# An antibody Fv against a bacterial winged helix-turn-helix protein

A surface built from polar side chains, exposed backbone and small nonpolar patches poses a chemical problem: a binder must compensate for the water it displaces while fitting closely around what it buries. The site addressed here, on a bacterial winged helix-turn-helix domain-containing protein, was such a surface. All structures were modelled, and the binding effects estimated from them were not tested experimentally.

Target: MMERKPPIVTGQCAEVLSLIRQHQPILSFVLTAEHAIPEAAARVHNLRAKGYNIVTTIHQTVVFRGVERHNVASYSLDTPAWPRPGFFESDREDANG

Starting Fv: VH: QVQLVQSGAEVKKPGASVKVSCKASGYTFTYHLINWMRQAPGQGLEWMGWIDPEDGKTTYADKFQGRVTFTLDTSISTAYMELSRLRSDDTAVYYCARPDMYSVASTYRKWGQGTLVTVSS VL: DVVMTQSPLSLPVTLGQPASISCRSSQSLVDSNGLNNLHWYLQKPGQSPQLLIYLASRLDWGVPDRFSGSGSGTDFTLKISRVEAEDVGVYYCMQHSNGRTTFGQGTKLEIK

Structure prediction before any mutation:
């Protein structure tokens, strides 16, 4: 049986996860511009691959510090935060360590 | 860690003014608004308005317009709320709270501990 | 002004039983991005308010999954599947729009 607990995350993946928890739904450009995580979308992809239930929402218009921004992503953890629904079912045919 | 630490309890007479402080730490003070709320004994939360530490711009709830003033001392990362011409029904706990400007949702995750202001004869 | 109306205002509950709190707004809380800008706070005795649920149905980090939120537009509900002693306090719905915040009147949850 595959063990069902959240994997350990480190580095920028851990930082992204922490920032989502603190600010959800967090504006994506905050990760890149304010926290110097230029590959934030790749970090979110990596977290999803580990079973984290991160929801991306695209917003047509967001006003940030008086400036309109368009087609802006935000990230939030849905319930349950881990594992996302179906994570183990979709992987049931894979060999597990 | 983000903290909002408020000044201590005050007792005032009707007609006086009170000034409550809210000292911020753990973040860049000018990046986030400061909102003020109050709560009379046994009553609900009431929003009073906000101040933007970036430029000093304010918005006041209609009920308090003309009696409340928000100010700042950015050198010590502190916001102030002053309420004038106090009445007995201004007796309440006053809170500062920081909305999350990094979030899509305007929610208050960080609150001061509250300041009791008692107005009595 | 957006008016937020909660019911009930007083909610005595037996430990382990479910609880449900309604919140209605005078205007739709759906924004131009399709999000419901309705949030739930708990104020435990002697404490500052704490965020429980944001955007109608999303649990904030660290909030137990016995809490849930639902609804859209003008009608919203907070539910607790099994009330625990630590759930005692006053529950508020809250909206923020056009730079202005309003709270519901509060629902005091007590263990009877």
């Amino acid at each position: 049986m595959m063990e069902r607990k959240p994997p350990i995350v480190t580095g920028q993946c851990a930082e992204v996860l922490s920032l989502i928890r603190q600010h959800q739904p967090i504006l994506s450009f905050v990760l890149t511009a304010e926290h110097a995580i230029p590959e934030a979308a790749a970090r979110v992809h990596n977290l999803r691959a580990k079973g984290y239930n991160i929801v991306t929402t695209i917003h047509q218009t967001v006003v940030f510090r008086g400036v309109e921004r368009h087609n802006v992503a935000s990230y939030s953890l849905d319930t349950p935060a881990w594992p996302r629904p179906g994570f183990f079912e979709s992987d049931r045919e894979d060999a597990n360590g | 860690q983000v903290q909002l630490v408020q000044s201590g309890a005050e007792v005032k007479k009707p007609g006086a003014s009170v000034k409550v402080s809210c000292k911020a730490s753990g973040y860049t003070f000018t990046y986030h608004l400061i909102n003020w709320m109050r709560q009379a004994p046994g009553q609900g939360l009431e929003w009073m308005g906000w101040i933007d530490p970036e430029d000093g711009k304010t918005t006041y709830a209609d009920k308090f317009q003309g009696r409340v003033t928000f100010t700042l001392d950015t050198s010590i990362s502190t916001a102030y709320m002053e309420l004038s011409r106090l009445r007995s029904d201004d007796t309440a706990v006053y809170y500062c709270a920081r909305p999350d400007m990094y979030s899509v949702a305007s929610t208050y995750r960080k609150w001061g501990q509250g300041t009791l202001v008692t107005v009595s004869s | 002004d957006v008016v937020m109306t909660q019911s009930p205002l007083s909610l005595p509950v037996t430990l382990g039983q479910p609880a449900s709190i309604s919140c209605r707004s005078s205007q739709s809380l759906v924004d131009s991005n399709g999000l419901n800008n309705l949030h739930w706070y708990l104020q435990k005795p002697g404490q500052s308010p704490q965020l429980l649920i944001y955007l109608a149905s999303r649990l904030d980090w660290g909030v137990p999954d016995r809490f849930s939120g639902s609804g859209s537009g003008t009608d919203f509900t907070l539910k607790i599947s099994r009330v625990e002693a630590e759930d005692v306090g006053v529950y508020y719905c809250m909206q923020h729009s056009n730079g202005r915040t309003t709270f519901g009147q509060g629902t005091k949850l007590e263990i009877k």

Numbering is sequential along each chain, not by an antibody scheme. In the starting model, VH CDR-H3 lay along target H23 to L27, where a helix gives way to a loop. VL reached the same loop and the strands carrying target H59 and S76. Each variant was made from the running best and compared with it.

## The VL side of the interface

VL L35Q left predicted binding about the same. This CDR-L1 leucine only grazed target H59, and glutamine made similarly marginal contact with target T57 and H59, without a hydrogen bond. VL L55 lost its packing against target P25.

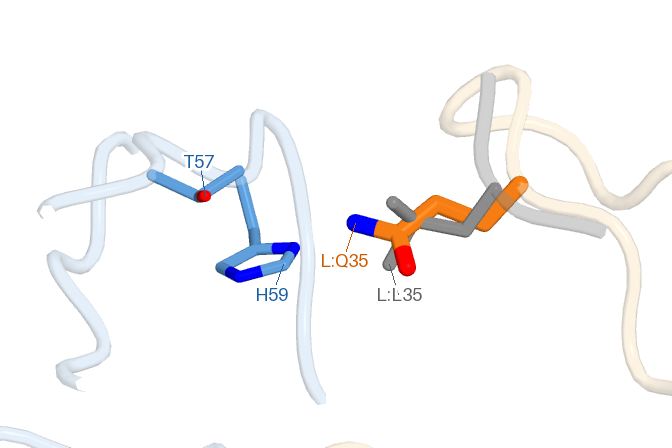
VL L35Q near target T57 and H59, with the old side chain gray, the new one orange and target residues blue. The close-ups each come from a single predicted structure, whose polar contacts are dashed; the discussion ignores those that don't recur across predictions.

VL L35D was also expected to make little difference. Aspartate brushed target H59 as leucine had, suggesting that the position was too peripheral for a charge to matter.

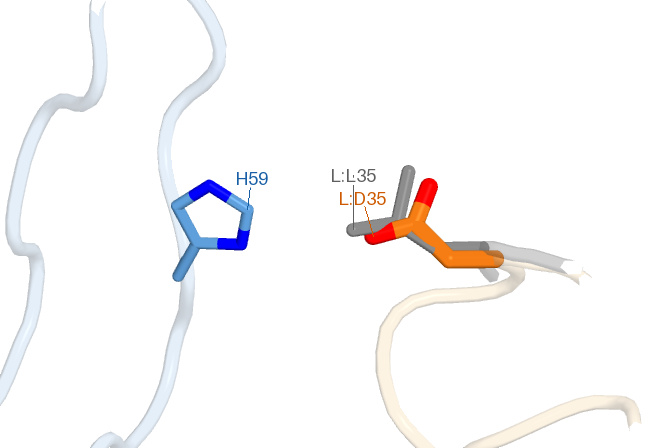
VL L35D beside target H59.

With the framework substitution VL Y54W, predicted affinity was essentially unchanged. Tryptophan still rested against target Q24 and P25 and reached S76, but lacked tyrosine's hydrogen bond to Q24. The pose shifted: VH D100 and Y102 lost contact with target H23, while VH Y31 gained contacts with target F64 and R65, and VH M101 with target P25. Gains and losses may have cancelled.

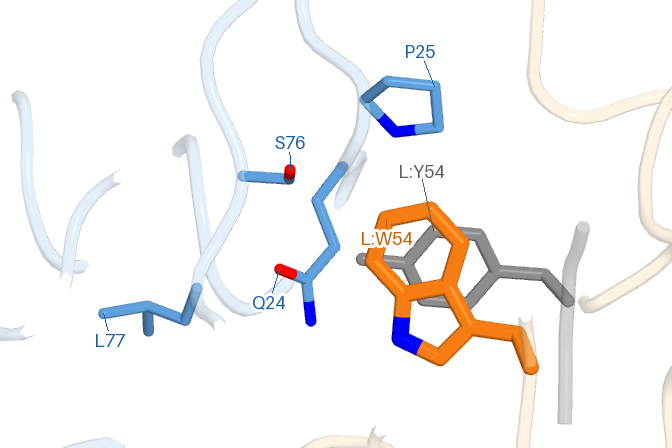
VL Y54W with target Q24, P25, S76 and L77.

## CDR-H3 along the target loop

VH S106L had no appreciable effect on predicted binding. Neither serine nor leucine held a steady contact with the target, so the added hydrophobic surface apparently found nothing there to cover.

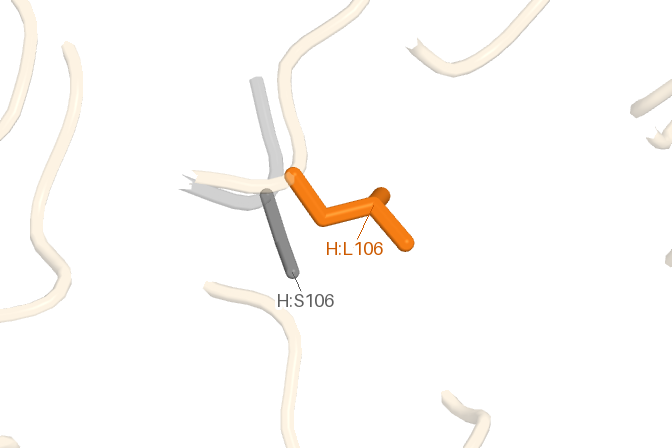
VH S106L, with no target residue near enough to draw.

VH A105R was predicted to impair binding severely. Alanine had made only glancing contact with target P25, yet with arginine the complex could not be modelled reliably. A long, charged side chain probably had no room this close to the target loop.

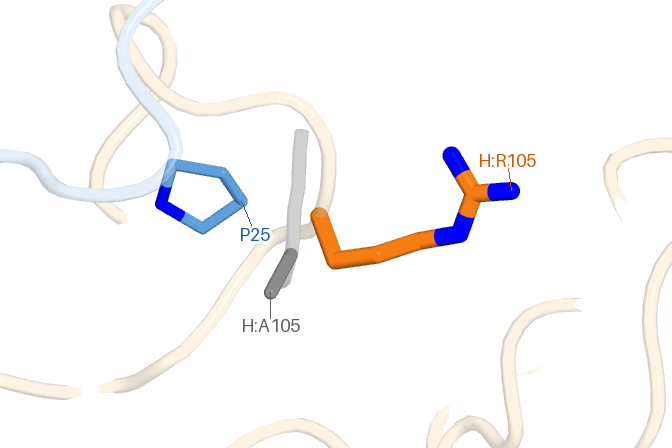
VH A105R beside target P25.

Predicted binding was weaker with VH D100T. Threonine still lay against target H23 but lost aspartate's hydrogen bond to it. VH S103 also lost its bond to the target Q24 backbone, and VH V104 its contact with target L27. A carboxylate is a good acceptor for a histidine NH, and this pairing may have helped align the following residues. The starting design remained the running best.

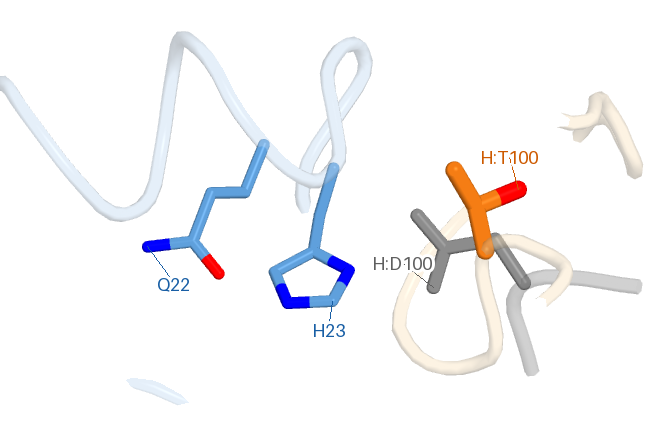
VH D100T with target Q22 and H23.

## The charged flanks

VL R58K was predicted to improve binding and was carried forward. In CDR-L2, arginine had hydrogen-bonded to target S76, whereas lysine formed a salt bridge with target D78. Both residues are positive, so the benefit plausibly came from placing the charge beside an acidic partner.

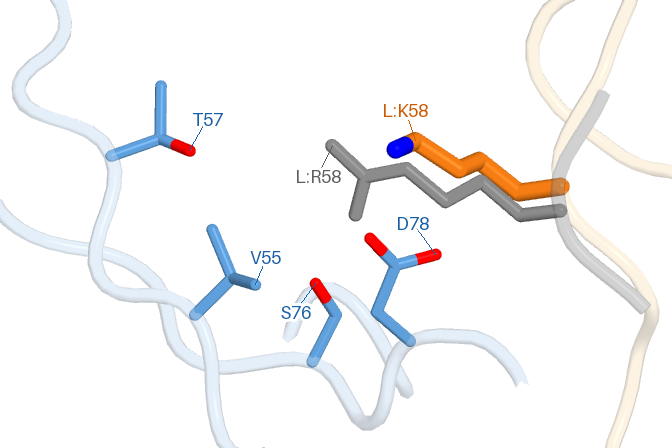
VL R58K with target V55, T57, S76 and D78.

VH Y31D raised predicted affinity and joined the running best. The CDR-H1 tyrosine had leaned on target R65, while aspartate sat near target E34, a normally unfavorable meeting of like charges. VH Y102 meanwhile exchanged contact with target F64 for H35. These contacts did not readily explain the gain.

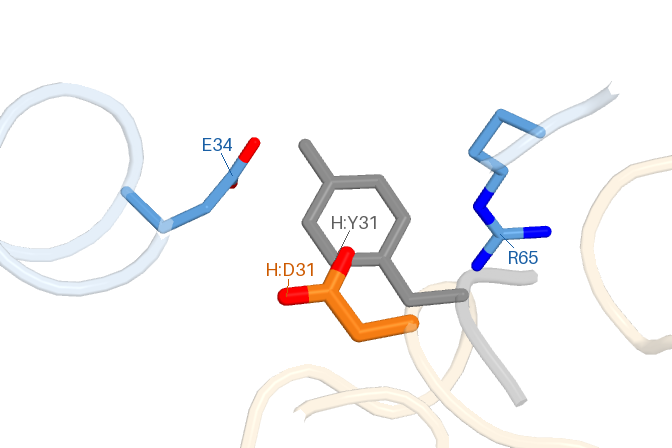
VH Y31D with target E34 and R65.

## The target backbone and the loops around it

VH S103W made the Fv far less likely to bind, by the model. Serine had hydrogen-bonded to the backbone of target H23, Q24 and P25, and tryptophan yielded no dependable binding pose. A small hydroxyl can nestle among peptide groups in a way that a bulky indole presumably could not.

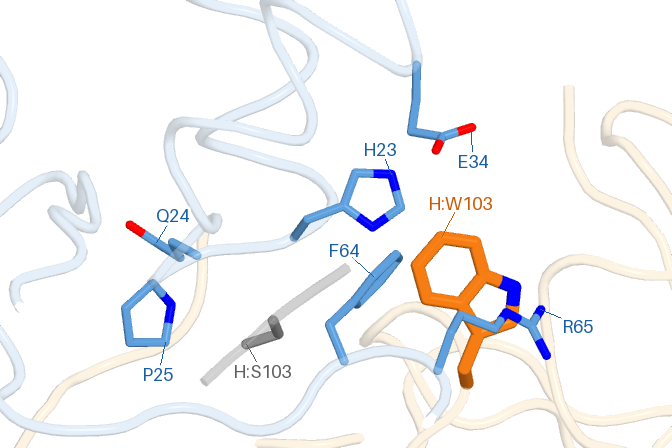
VH S103W laid onto the earlier design's pose, with target H23, Q24, P25, E34, F64 and R65.

Predicted binding was stronger with VH P99L, which was kept. Neither residue made steady contact with the target, although VH E54 gained packing against target R65. The effect was probably indirect: replacing proline frees the backbone and restores an amide NH, which may have let CDR-H3 settle differently.

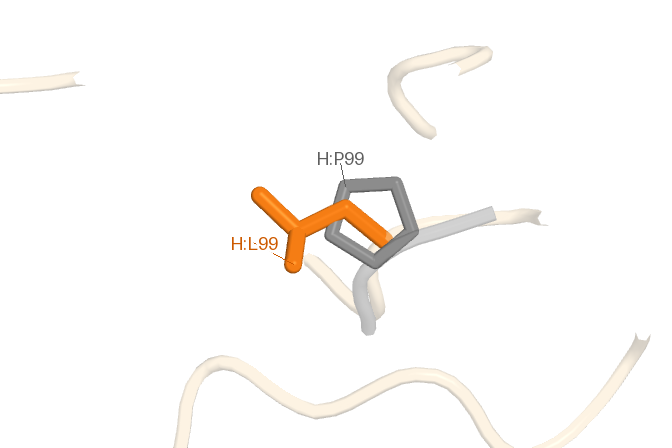
VH P99L, with no target residue within drawing range.

VL N33L was expected to hurt binding. Both side chains lay against target H59, but only asparagine hydrogen-bonded to the backbone of target Q60 and T61. Leucine is similar in size, so the missing polar amide was the likely cause.

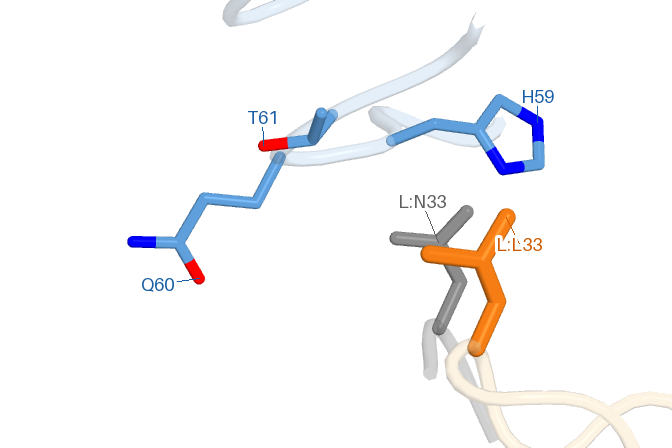
VL N33L with target H59, Q60 and T61.

Predicted affinity was much lower with VH A105W. Where alanine had skimmed target P25, tryptophan pressed against target P25, H59 and S74, and VH V104 newly reached target V62. However, VH S103 lost its bonds to the target H23 and Q24 backbone, and VH T30 its backbone hydrogen bond to target R65. As with arginine here, bulk seemed to disturb the seating of CDR-H3, and extra packing did not compensate.

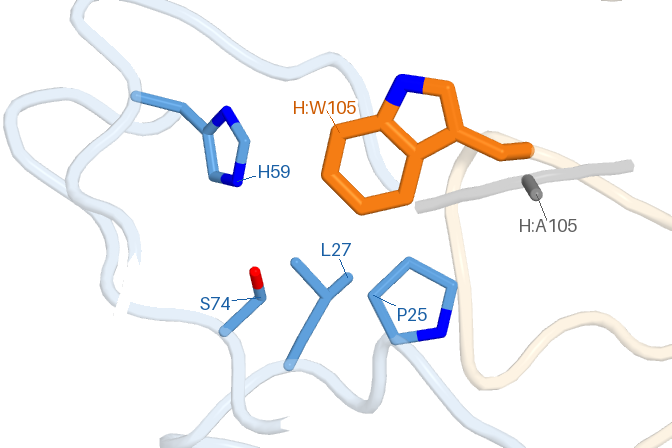
VH A105W with target P25, L27, H59 and S74.

VH S103D was predicted to impair binding greatly. In place of serine's bonds to the backbone of target H23 through P25, there was no well-defined complex. Aspartate is much smaller than tryptophan, so chemistry probably mattered here as well as size: a carboxylate cannot donate a hydrogen bond and is costly to bury.

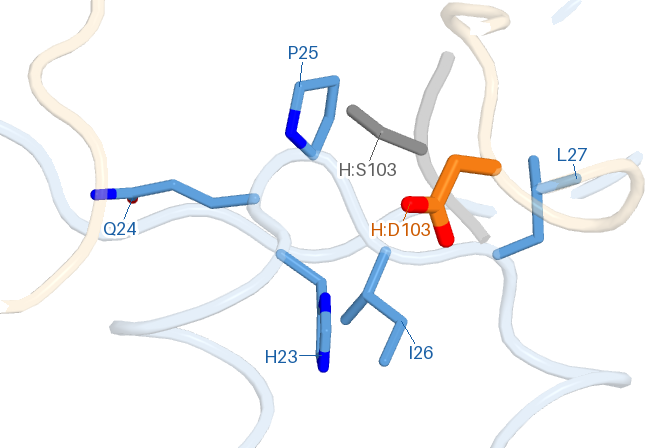
VH S103D with target H23 through L27.

VH E54Y left predicted affinity roughly level and was not kept. In CDR-H2, glutamate had both lain against target R65 and formed a salt bridge with it, while tyrosine retained only the packing. Aromatic rings pair well with arginine, which may have offset the lost attraction.

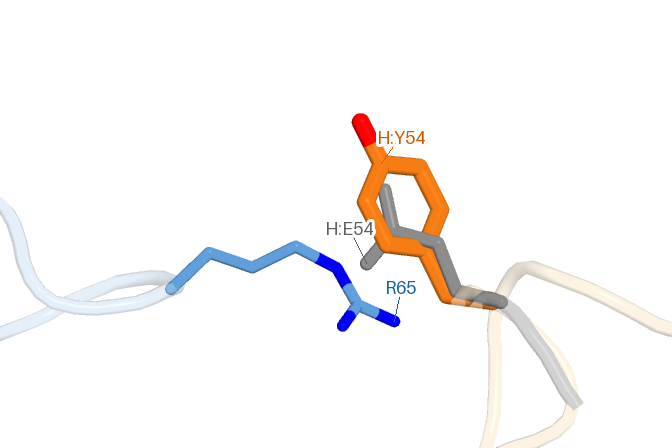
VH E54Y beside target R65.

With VH V104D, predicted binding was far weaker. Valine had made a backbone-to-backbone hydrogen bond with target P25 and fitted its side chain among target P25, L27 and H59. The aspartate variant could not be placed with confidence, probably because this largely nonpolar patch could not repay the cost of stripping water from a charge.

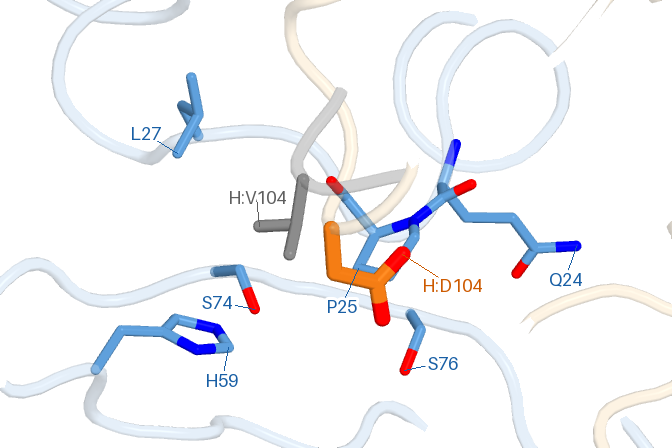
VH V104D laid onto the earlier design's pose, with target residues including P25, L27 and H59.

## Beside the target strand and helix

VL L35G was expected neither to help nor to hurt. Glycine gave up leucine's faint contact with target H59. Together with glutamine and aspartate, it suggested that this side chain contributed little.

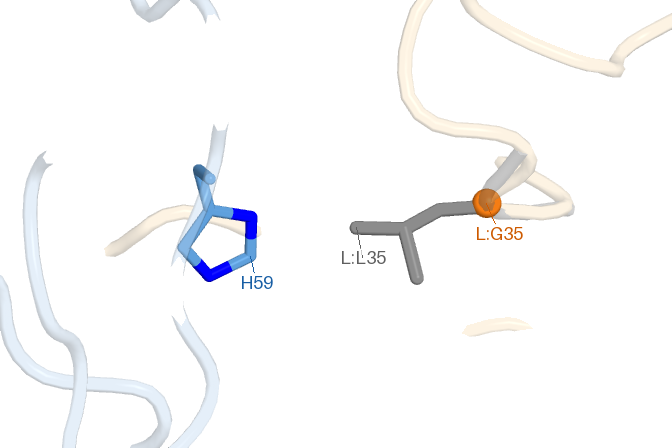
VL L35G near target H59.

VH R109Y lowered predicted affinity. Arginine had stretched along target Q22, H23 and Q24, hydrogen-bonding to the backbone of Q22 and Q24, whereas tyrosine merely rested on Q22. VL N33 also lost contact with target H59, and VL D60 its hydrogen bond to target Q24. A rigid ring apparently could not replace a flexible side chain rich in hydrogen-bond donors.

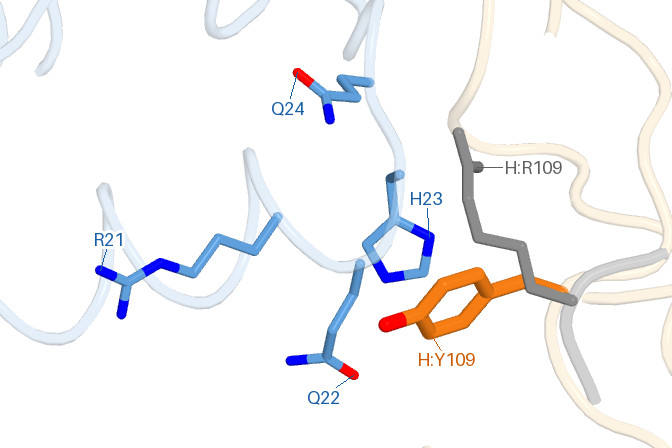
VH R109Y with target R21, Q22, H23 and Q24.

Predicted binding stayed about level with VL W61Y, so tryptophan was retained. Both rings covered target R21, L77 and A81, and tyrosine added a hydrogen bond to R21. That bond may have gained little over bonding to water.

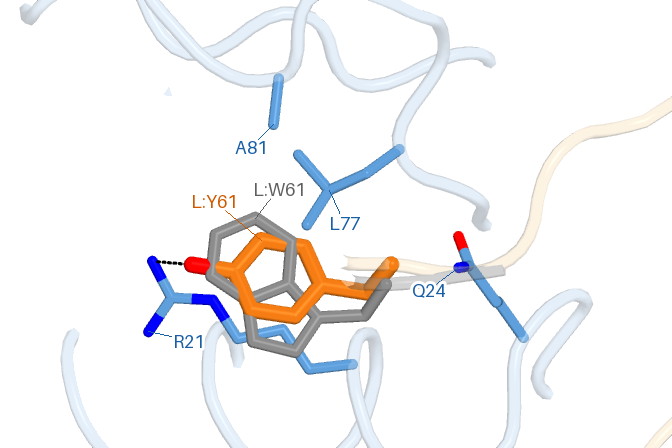
VL W61Y with target R21, Q24, L77 and A81.

## The whole interface

The best design overall combined VH Y31D/P99L with VL R58K, and its predicted binding was much stronger than that of the start.

Final Fv: VH: QVQLVQSGAEVKKPGASVKVSCKASGYTFTDHLINWMRQAPGQGLEWMGWIDPEDGKTTYADKFQGRVTFTLDTSISTAYMELSRLRSDDTAVYYCARLDMYSVASTYRKWGQGTLVTVSS VL: DVVMTQSPLSLPVTLGQPASISCRSSQSLVDSNGLNNLHWYLQKPGQSPQLLIYLASKLDWGVPDRFSGSGSGTDFTLKISRVEAEDVGVYYCMQHSNGRTTFGQGTKLEIK

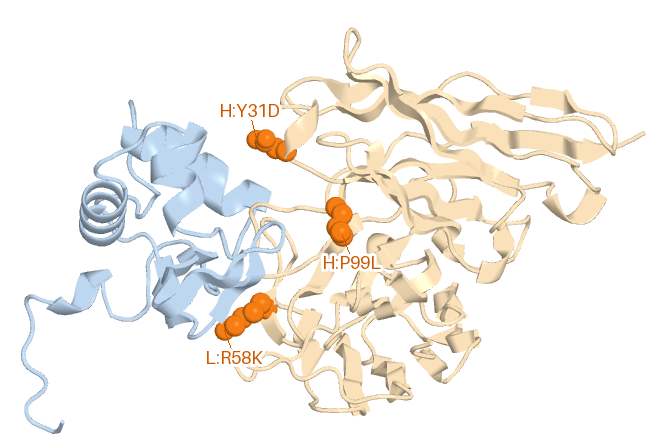
The final complex, with the target pale blue, the binder pale orange and side chains that differ from the start as orange spheres.

This interface was modelled with confidence. Target R65 formed salt bridges with VH D52 and E54 and backbone hydrogen bonds with VH T30 and D31, which may have offset the closeness of VH D31 to target E34. The bridge from VL K58 to target D78 was not among the final contacts, leaving its lasting role uncertain.

Above all, the predictions favored a CDR-H3 fitted closely to target H23 through L27: an acceptor such as aspartate at VH 100, a small hydroxyl at VH 103, a compact hydrophobe at VH 104 and a small residue at VH 105. Around it, they favored side chains that hydrogen-bond to target backbone, namely VH R109 and VL N33. Lysine was preferred to arginine at VL 58, aspartate to tyrosine at VH 31, and leucine to proline at VH 99.

VL 54 and 61 each accepted tyrosine or tryptophan, and VL 35, VH 54 and VH 106 tolerated the substitutions tried. The predictions argued against bulk at VH 103 or 105, against charge at VH 103 to 105, and against trading hydrogen bonds to the target backbone for more hydrophobic surface.